Biochemist: What is the target, and where does the binder sit?

Structural biologist: It's a methyltransferase family protein. The site includes an extended strand near the start of its sequence, the following loop and neighbouring helices. Structures and binding outcomes here are all computed, with nothing measured in an assay.

Biochemist: The target sequence is: MTPPGGAARVAAVPPATAPRASVSVPVRGPLPSTEDLAATQTSYDTVAGSYAALLEDELDARPVDRGLLAAFAETATTAGLGPVGDLGCGPGRVTGHLASLGVDAFGVDLSPGMVAEARRRHPDLRFEVGSILDLDLPDGYLGGALLWYSTVHTPPAQLPEVFAEVHRVLAPGAPLITAFKVGDRQVHLQHAYGHNLSLQVYWTPMELVTDLLDQAGLVIDARMVCEPAPHEKQPQGYVMAHRPA

The starting minibinder, 74 residues long, is our first incumbent: SEELYLDITLINEDGDTNTRTLDLTNLTDETFLEKYAELDAIVDYIRENAIDADEASYKIEFMYDVLLDAYLNR

Modelled complex:
């Protein structure tokens, strides 16, 4: 919808899919140099955090992922215990995939930009801004939960809080599936020169994940480690679990 | 694969221009991050210096849409 009152100043904006798009913006004062417009380390760190969600949208290239999601979808649908939450949904690709399998799925993501993108891509599905550390959902609300690469920026020390929150919002008997990067390392994406923003990326041991799920009261049903694809640096880990009845 | 570009032109009150071109052709995961960060820097400048903030807002939204569509449809 074209905004009222300001629309007369909007230059003709070419379609987003055009081979060459051009936009002119009137600014005050002297024009900046090319160096003034160069990306900063802060900008890169911010984008890298949001970008992880976009990378997880390669379902067509990973038959194991599709198989595990189908098994999860069948488990959740058969139990029939409520809607399924895609927790840390990014642009909503997995949310949409589950919906295509007949699951009553919705998404939650910390990034308002990702939620806006998810709503644009999937206008018939529900998406909300929220934190997986403190979900705005009642106890026992979810008939299933996904943590599909959504803890990759979560320090292992905070995983107990994430899994406790998942346990709280899952209905008794409801399933969980989580996917994550396997390893025992962290990478700090930070520029040191005057920059305070930092981004941590965690590769987490499979045994730590399963131990922490167990400690949160979730029962492990299956675990899998897949060797890395050519573009991946570490194995991918998957755990299926449930909240006991 | 087709060539894809986003040209962003800043125009001051004197009519001087500065155009920054983002090459969006065949984005990889890594080059997408580089282009997104470059766009963020340009957008930060625009937010501080645009003559018409409402008009700039719609243009900024378009710039991000172009970049995301180029990457997601690669």
């Amino acid at each position: 919808m074209t905004p009222p009152g300001g629309a007369a100043r909007v230059a003709a904006v070419p379609p987003a899919t055009a081979p060459r798009a051009s936009v002119s913006v009137p600014v005050r004062g002297p024009l900046p140099s090319t160096e003034d417009l160069a990306a900063t380390q802060t900008s890169y760190d911010t984008v890298a955090g949001s970008y992880a969600a976009l990378l997880e949208d390669e379902l067509d290239a990973r038959p194991v992922d599709r198989g595990l999601l189908a098994a999860f979808a069948e488990t959740a649908t058969t139990a029939g215990l409520g809607p399924v939450g895609d927790l840390g949904c990014g642009p909503g690709r997995v949310t949409g995939h589950l919906a295509s399998l007949g699951v009553d799925a919705f998404g939650v993501d910390l990034s308002p930009g990702m939620v806006a993108e998810a709503r644009r891509r999937h206008p018939d599905l529900r998406f909300e801004v929220g934190s997986i550390l403190d979900l705005d959902l009642p106890d026992g609300y979810l008939g299933g939960a996904l943590l599909w690469y959504s803890t990759v920026h979560t320090p292992p020390a905070q995983l107990p809080e994430v899994f406790a929150e998942v346990h709280r919002v899952l209905a008794p008997g409801a399933p969980l599936i989580t996917a994550f990067k396997v390893g025992d390392r962290q990478v700090h994406l930070q520029h040191a020169y005057g920059h305070n923003l930092s981004l941590q990326v965690y590769w987490t041991p499979m045994e730590l994940v399963t131990d922490l799920l167990d400690q949160a009261g979730l029962v492990i049903d299956a675990r899998m480690v897949c060797e890395p694809a050519p573009h991946e640096k570490q194995p991918q880990g998957y755990v299926m679990a449930h909240r006991p009845a | 694969s087709e060539e894809l570009y986003l040209d962003i032109t800043l125009i001051n009150e004197d009519g001087d221009t500065n155009t920054r071109t983002l090459d969006l052709t065949n984005l990889t995961d890594e080059t997408f991050l580089e282009k997104y960060a470059e766009l963020d820097a340009i957008v930060d400048y625009i937010r501080e210096n645009a003559i018409d903030a409402d008009e700039a807002s719609y243009k900024i939204e378009f710039m991000y849409d172009v970049l995301l569509d180029a990457y997601l449809n690669r």

How does swapping the binder's leucine 10 to glutamine look for binding?

Structural biologist: Unremarkable, with predicted binding about unchanged, so the incumbent stays. Leu10, on the first strand, rests against the target's Val27 and Pro32. The variant can't be placed reliably, so how polar glutamine fits there is unclear.

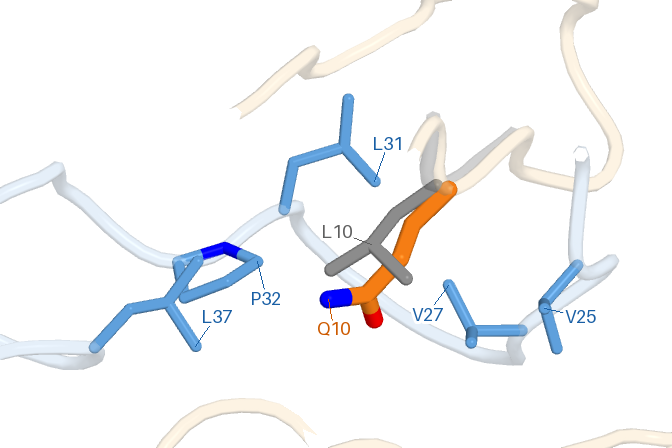
Leucine 10 to glutamine near target Val27 and Pro32, with the old side chain gray, the new one orange and target residues blue. Only one of the repeated predictions is pictured each time, with dashes for its possible hydrogen bonds; the text counts only contacts that most of the models share.

Biochemist: Does lysine 59 to serine confer improved recognition of the target?

Structural biologist: No; modelled recognition is essentially unaffected, and lysine stays. On the second helix, Lys59 lies against target Val23 and Val25 and hydrogen-bonds to Ser24's backbone. Serine only grazes the valines. Elsewhere, binder Glu55 gains a salt bridge to target Arg185, while binder Arg47 nears the target's similarly charged Lys233. Gains and losses may cancel.

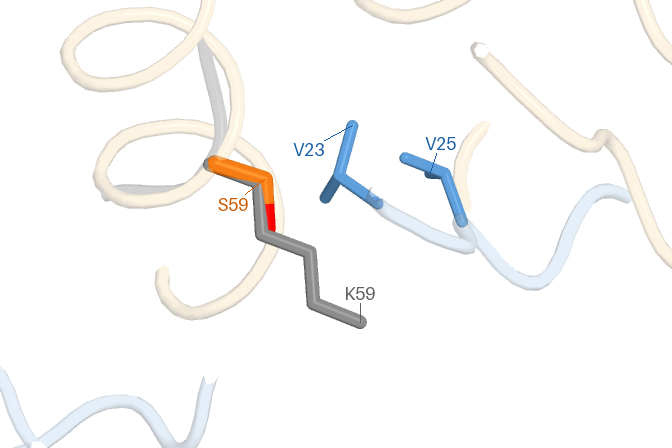
Lysine 59 to serine, with target Val23 and Val25.

Biochemist: What's the likely effect of glutamate 38 to aspartate?

Structural biologist: A predicted loss in binding, so it's dropped. Glu38, on the first helix, only brushes target Leu37 and Ala39. Aspartate keeps the charge with less reach, but its pose is uncertain, and those faint contacts don't explain the loss.

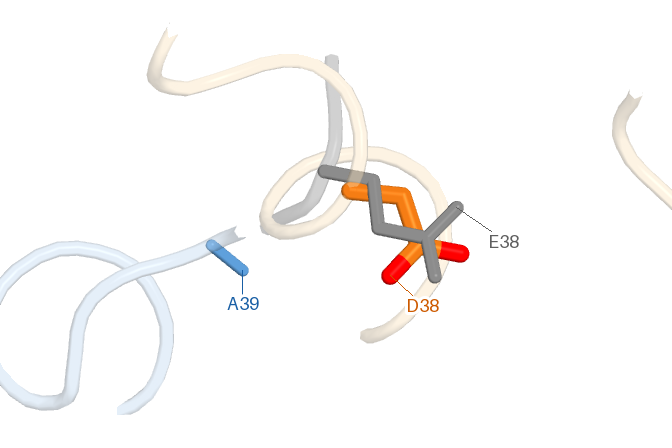
Glutamate 38 to aspartate beside target Ala39.

Biochemist: Does aspartate 16 to proline compromise binding relative to the incumbent?

Structural biologist: No, it's predicted to roughly match the incumbent, which stays. Asp16, on the second strand, leans on target Leu31. Proline removes the charge and constrains the backbone, but no dependable structure shows its contacts.

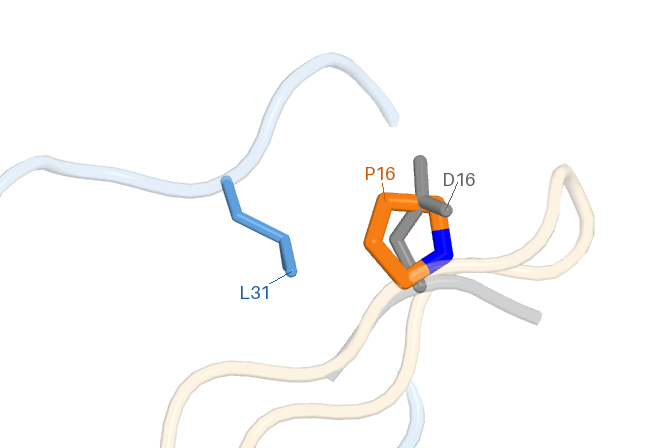
Aspartate 16 to proline beside target Leu31.

Biochemist: Does aspartate 7 to leucine leave affinity intact?

Structural biologist: Yes, computed affinity is about intact, though the swap isn't kept. Asp7, on the first strand, forms a salt bridge with target Arg20, touches Ser22 and pairs its backbone with Ala21 and Val23. Leucine can't form the bridge. It could preserve the pairing, but the variant's placement is too uncertain to tell.

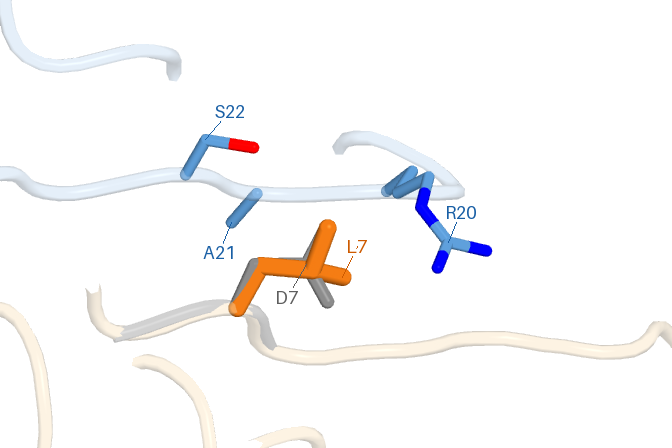
Aspartate 7 to leucine, with target Arg20, Ala21 and Ser22.

Biochemist: How does leucine 10 to asparagine look for binding?

Structural biologist: Poor; predicted binding deteriorates, and leucine stays. There's no trustworthy pose. Since glutamine is tolerated, polarity alone seems insufficient as a reason. Perhaps the shorter asparagine offers too little nonpolar surface to target Val27 and Pro32.

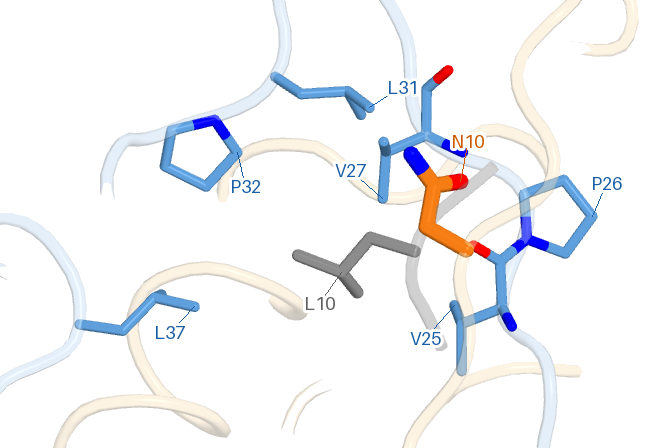
Leucine 10 to asparagine near target Val27 and Pro32.

Biochemist: Does leucine 68 to isoleucine confer improved recognition?

Structural biologist: Yes, modelled recognition improves, and this variant becomes the incumbent. On the second helix, Leu68 skims target Leu54, whereas isoleucine skims His231. Binder Asp65 gains a hydrogen bond to that histidine, although binder Glu61 approaches the target's likewise negative Glu232. With so little direct contact, the benefit may come from the helix settling differently.

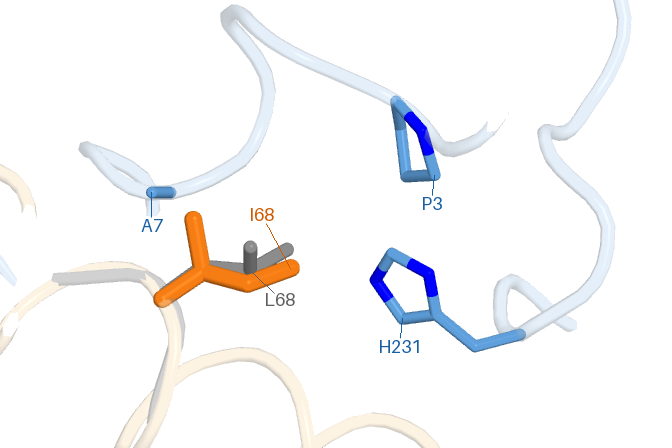
Leucine 68 to isoleucine, with target Pro3, Ala7 and His231.

Biochemist: What's the likely effect of aspartate 16 to serine?

Structural biologist: A large predicted loss in binding, so aspartate stays. Asp16 contacts target Leu31, while the serine variant has no reliable placement. Proline also removes the charge and is tolerated, so neither charge nor that contact readily explains this.

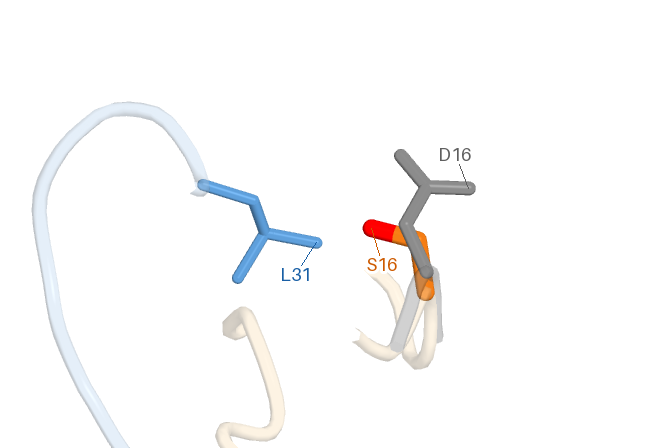
Aspartate 16 to serine beside target Leu31.

Biochemist: Does phenylalanine 62 to leucine compromise binding relative to the incumbent?

Structural biologist: No, it's a large predicted improvement, and joins Ile68 in the new incumbent. Phe62, on the second helix, contacts target Val10, Ala21, Val23 and Leu189. Leucine instead nestles against Val187, Val201 and Trp203 on the target's strands. The smaller, branched side chain may fit that hydrophobic patch better than a rigid ring. The gain comes despite binder Asp65 losing its hydrogen bond to target His231.

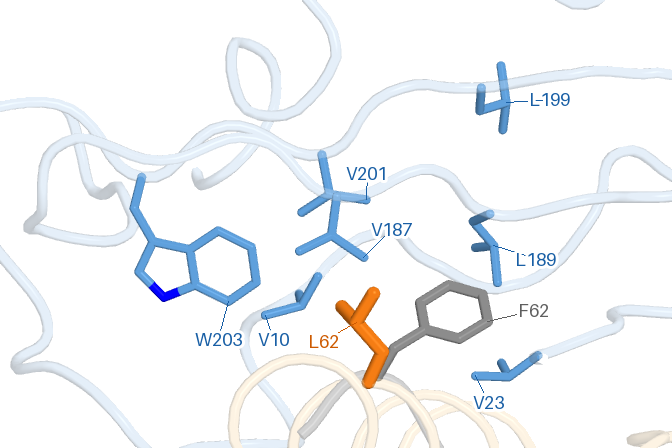
Phenylalanine 62 to leucine among target Val23, Val187, Val201 and Trp203.

Biochemist: Does tyrosine 5 to phenylalanine leave affinity intact?

Structural biologist: Computed affinity actually increases, so the incumbent takes this swap too. On the first strand, either residue lies against target Arg20 and makes backbone hydrogen bonds with Pro19 and Ala21. The hydroxyl therefore looks dispensable. Binder Asp69 picks up a contact with target Ala8, but the unchanged local contacts don't account for the gain.

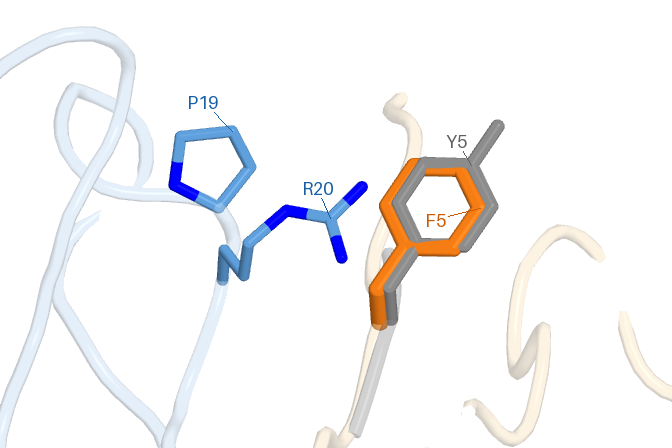
Tyrosine 5 to phenylalanine, with target Pro19 and Arg20.

Biochemist: How does asparagine 18 to arginine look for binding?

Structural biologist: Unremarkable, with little change predicted; asparagine stays. Both residues, on the second strand, touch target Leu31 and hydrogen-bond to Pro32's backbone, which may explain the tie. Binder Tyr71 gains contact with target Leu55, while binder Asn12, Asp16 and Asp69 lose theirs with target Gly29, Leu31 and Ala8, respectively.

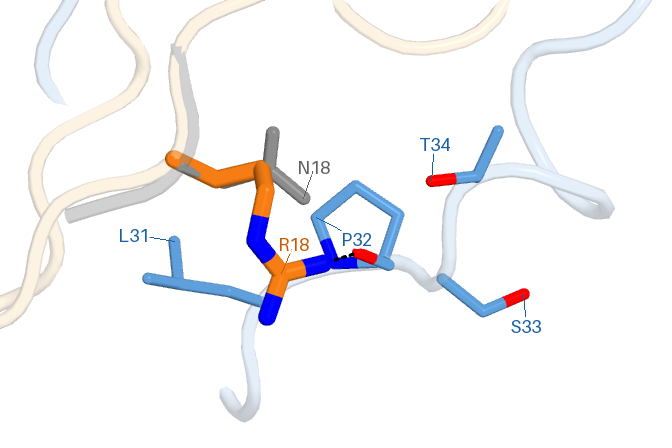
Asparagine 18 to arginine beside target Leu31 and Pro32.

Biochemist: Does serine 57 to aspartate confer improved recognition?

Structural biologist: No; modelled recognition is much the same, so serine stays. Ser57, on the second helix, already touches target Lys233. Aspartate adds a salt bridge to it, while binder Asp69 loses target Ala8. The cost of pulling water away from the charges may offset their attraction.

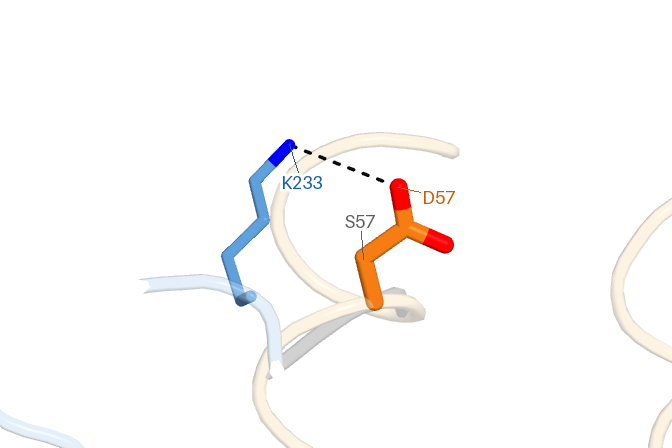
Serine 57 to aspartate beside target Lys233.

Biochemist: What's the likely effect of phenylalanine 32 to glutamate?

Structural biologist: A large loss in binding is expected, and the incumbent stands. Phe32, on the first helix, presses against target Tyr51 and Leu59. The variant can't be positioned with confidence, but a carboxylate is probably a poor substitute for an aromatic ring on that largely nonpolar surface.

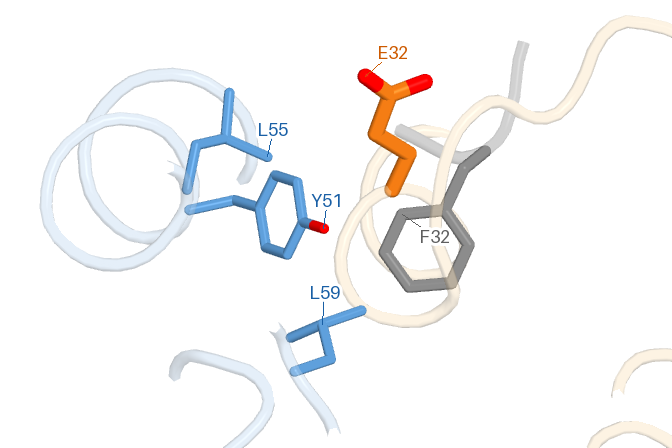
Phenylalanine 32 to glutamate, with target Tyr51, Leu55 and Leu59.

Biochemist: Does isoleucine 51 to valine compromise binding relative to the incumbent?

Structural biologist: No, it's about a match in the predictions, and isoleucine stays. This loop residue pairs its backbone with target Pro26 and rests against Pro26, Val27 and Arg28. Valine keeps most of that, trading the Arg28 packing for a hydrogen bond from its own backbone, so the extra carbon seems unnecessary. Binder Asp69 again loses target Ala8.

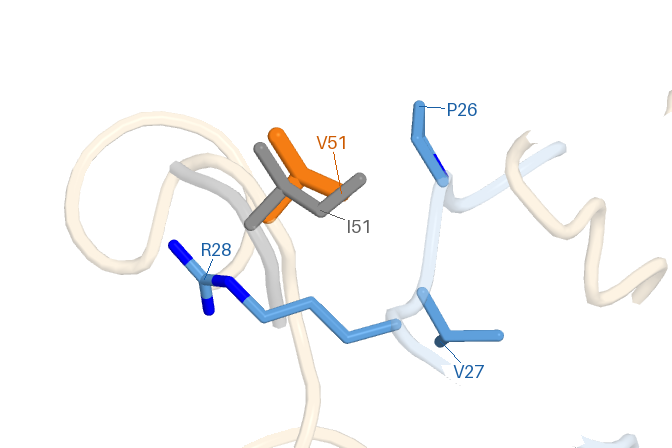
Isoleucine 51 to valine, with target Pro26, Val27 and Arg28.

Biochemist: Does leucine 10 to isoleucine leave affinity intact?

Structural biologist: Yes, predicted affinity is essentially intact, and the incumbent remains. Both isomers cover target Val27 and Pro32, plausibly equally well. Binder Asn18, Ala37 and Tyr71 gain packing against target Pro32, Ser43 and Leu55, respectively, while binder Asn12 and Tyr45 lose contact with target Gly29 and Val27.

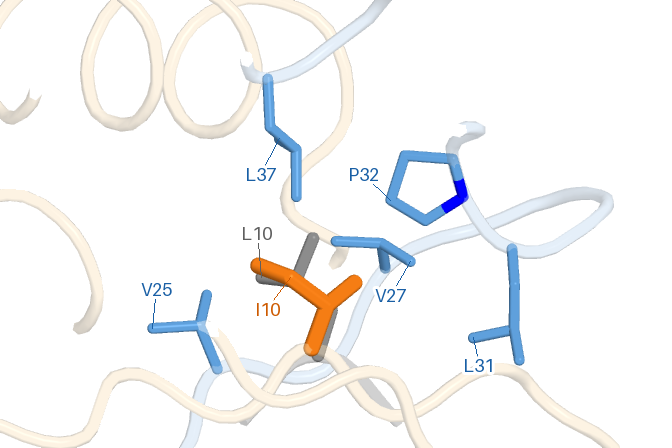
Leucine 10 to isoleucine near target Val27 and Pro32.

Biochemist: Which design comes out best overall?

Structural biologist: The one combining leucine 68 to isoleucine, phenylalanine 62 to leucine and tyrosine 5 to phenylalanine. It's predicted to bind far better than the start, with a confidently modelled interface.

Its sequence is: SEELFLDITLINEDGDTNTRTLDLTNLTDETFLEKYAELDAIVDYIRENAIDADEASYKIELMYDVLIDAYLNR

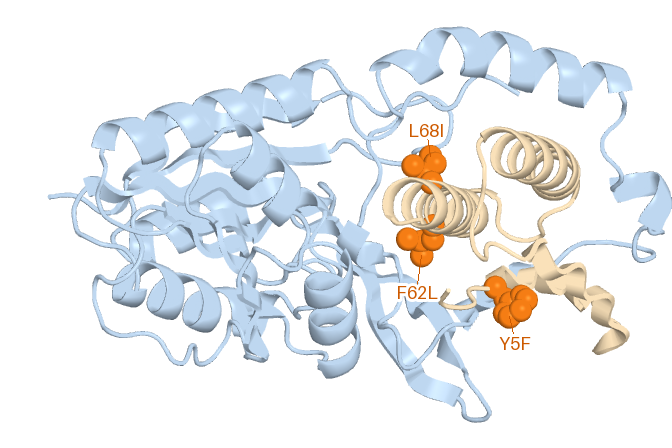
The whole final complex, with the target pale blue, the binder pale orange and side chains that differ from the start as orange spheres.

Biochemist: So what does this target want from a binder?

Structural biologist: The predictions favor a strand whose backbone, at binder positions 5, 7, 9 and 11, pairs along target Pro19 to Val27. Binder Leu10, Asn18, Tyr45 and Ile51 hold the adjoining loop region, with some freedom at 10, 18 and 51.

On the helices, they favor nonpolar side chains on two patches: binder Phe32 against target Tyr51 and Leu59, and leucine rather than phenylalanine at 62 against target Val187, Val201 and Trp203. Binder Tyr58 shares that second patch, flanked by acidic Asp54 and Glu61, which meet target Arg185, Lys233 and Lys181; those three binder positions aren't varied here. Phenylalanine at 5 and isoleucine at 68 are also preferred, for less clear reasons.

They disfavor glutamate at 32 and serine at 16 most strongly, then asparagine at 10 and aspartate at 38. Adding a salt bridge at 57 or giving one up at 7 makes little predicted difference, so hydrophobic fit looks the more promising thing to tune.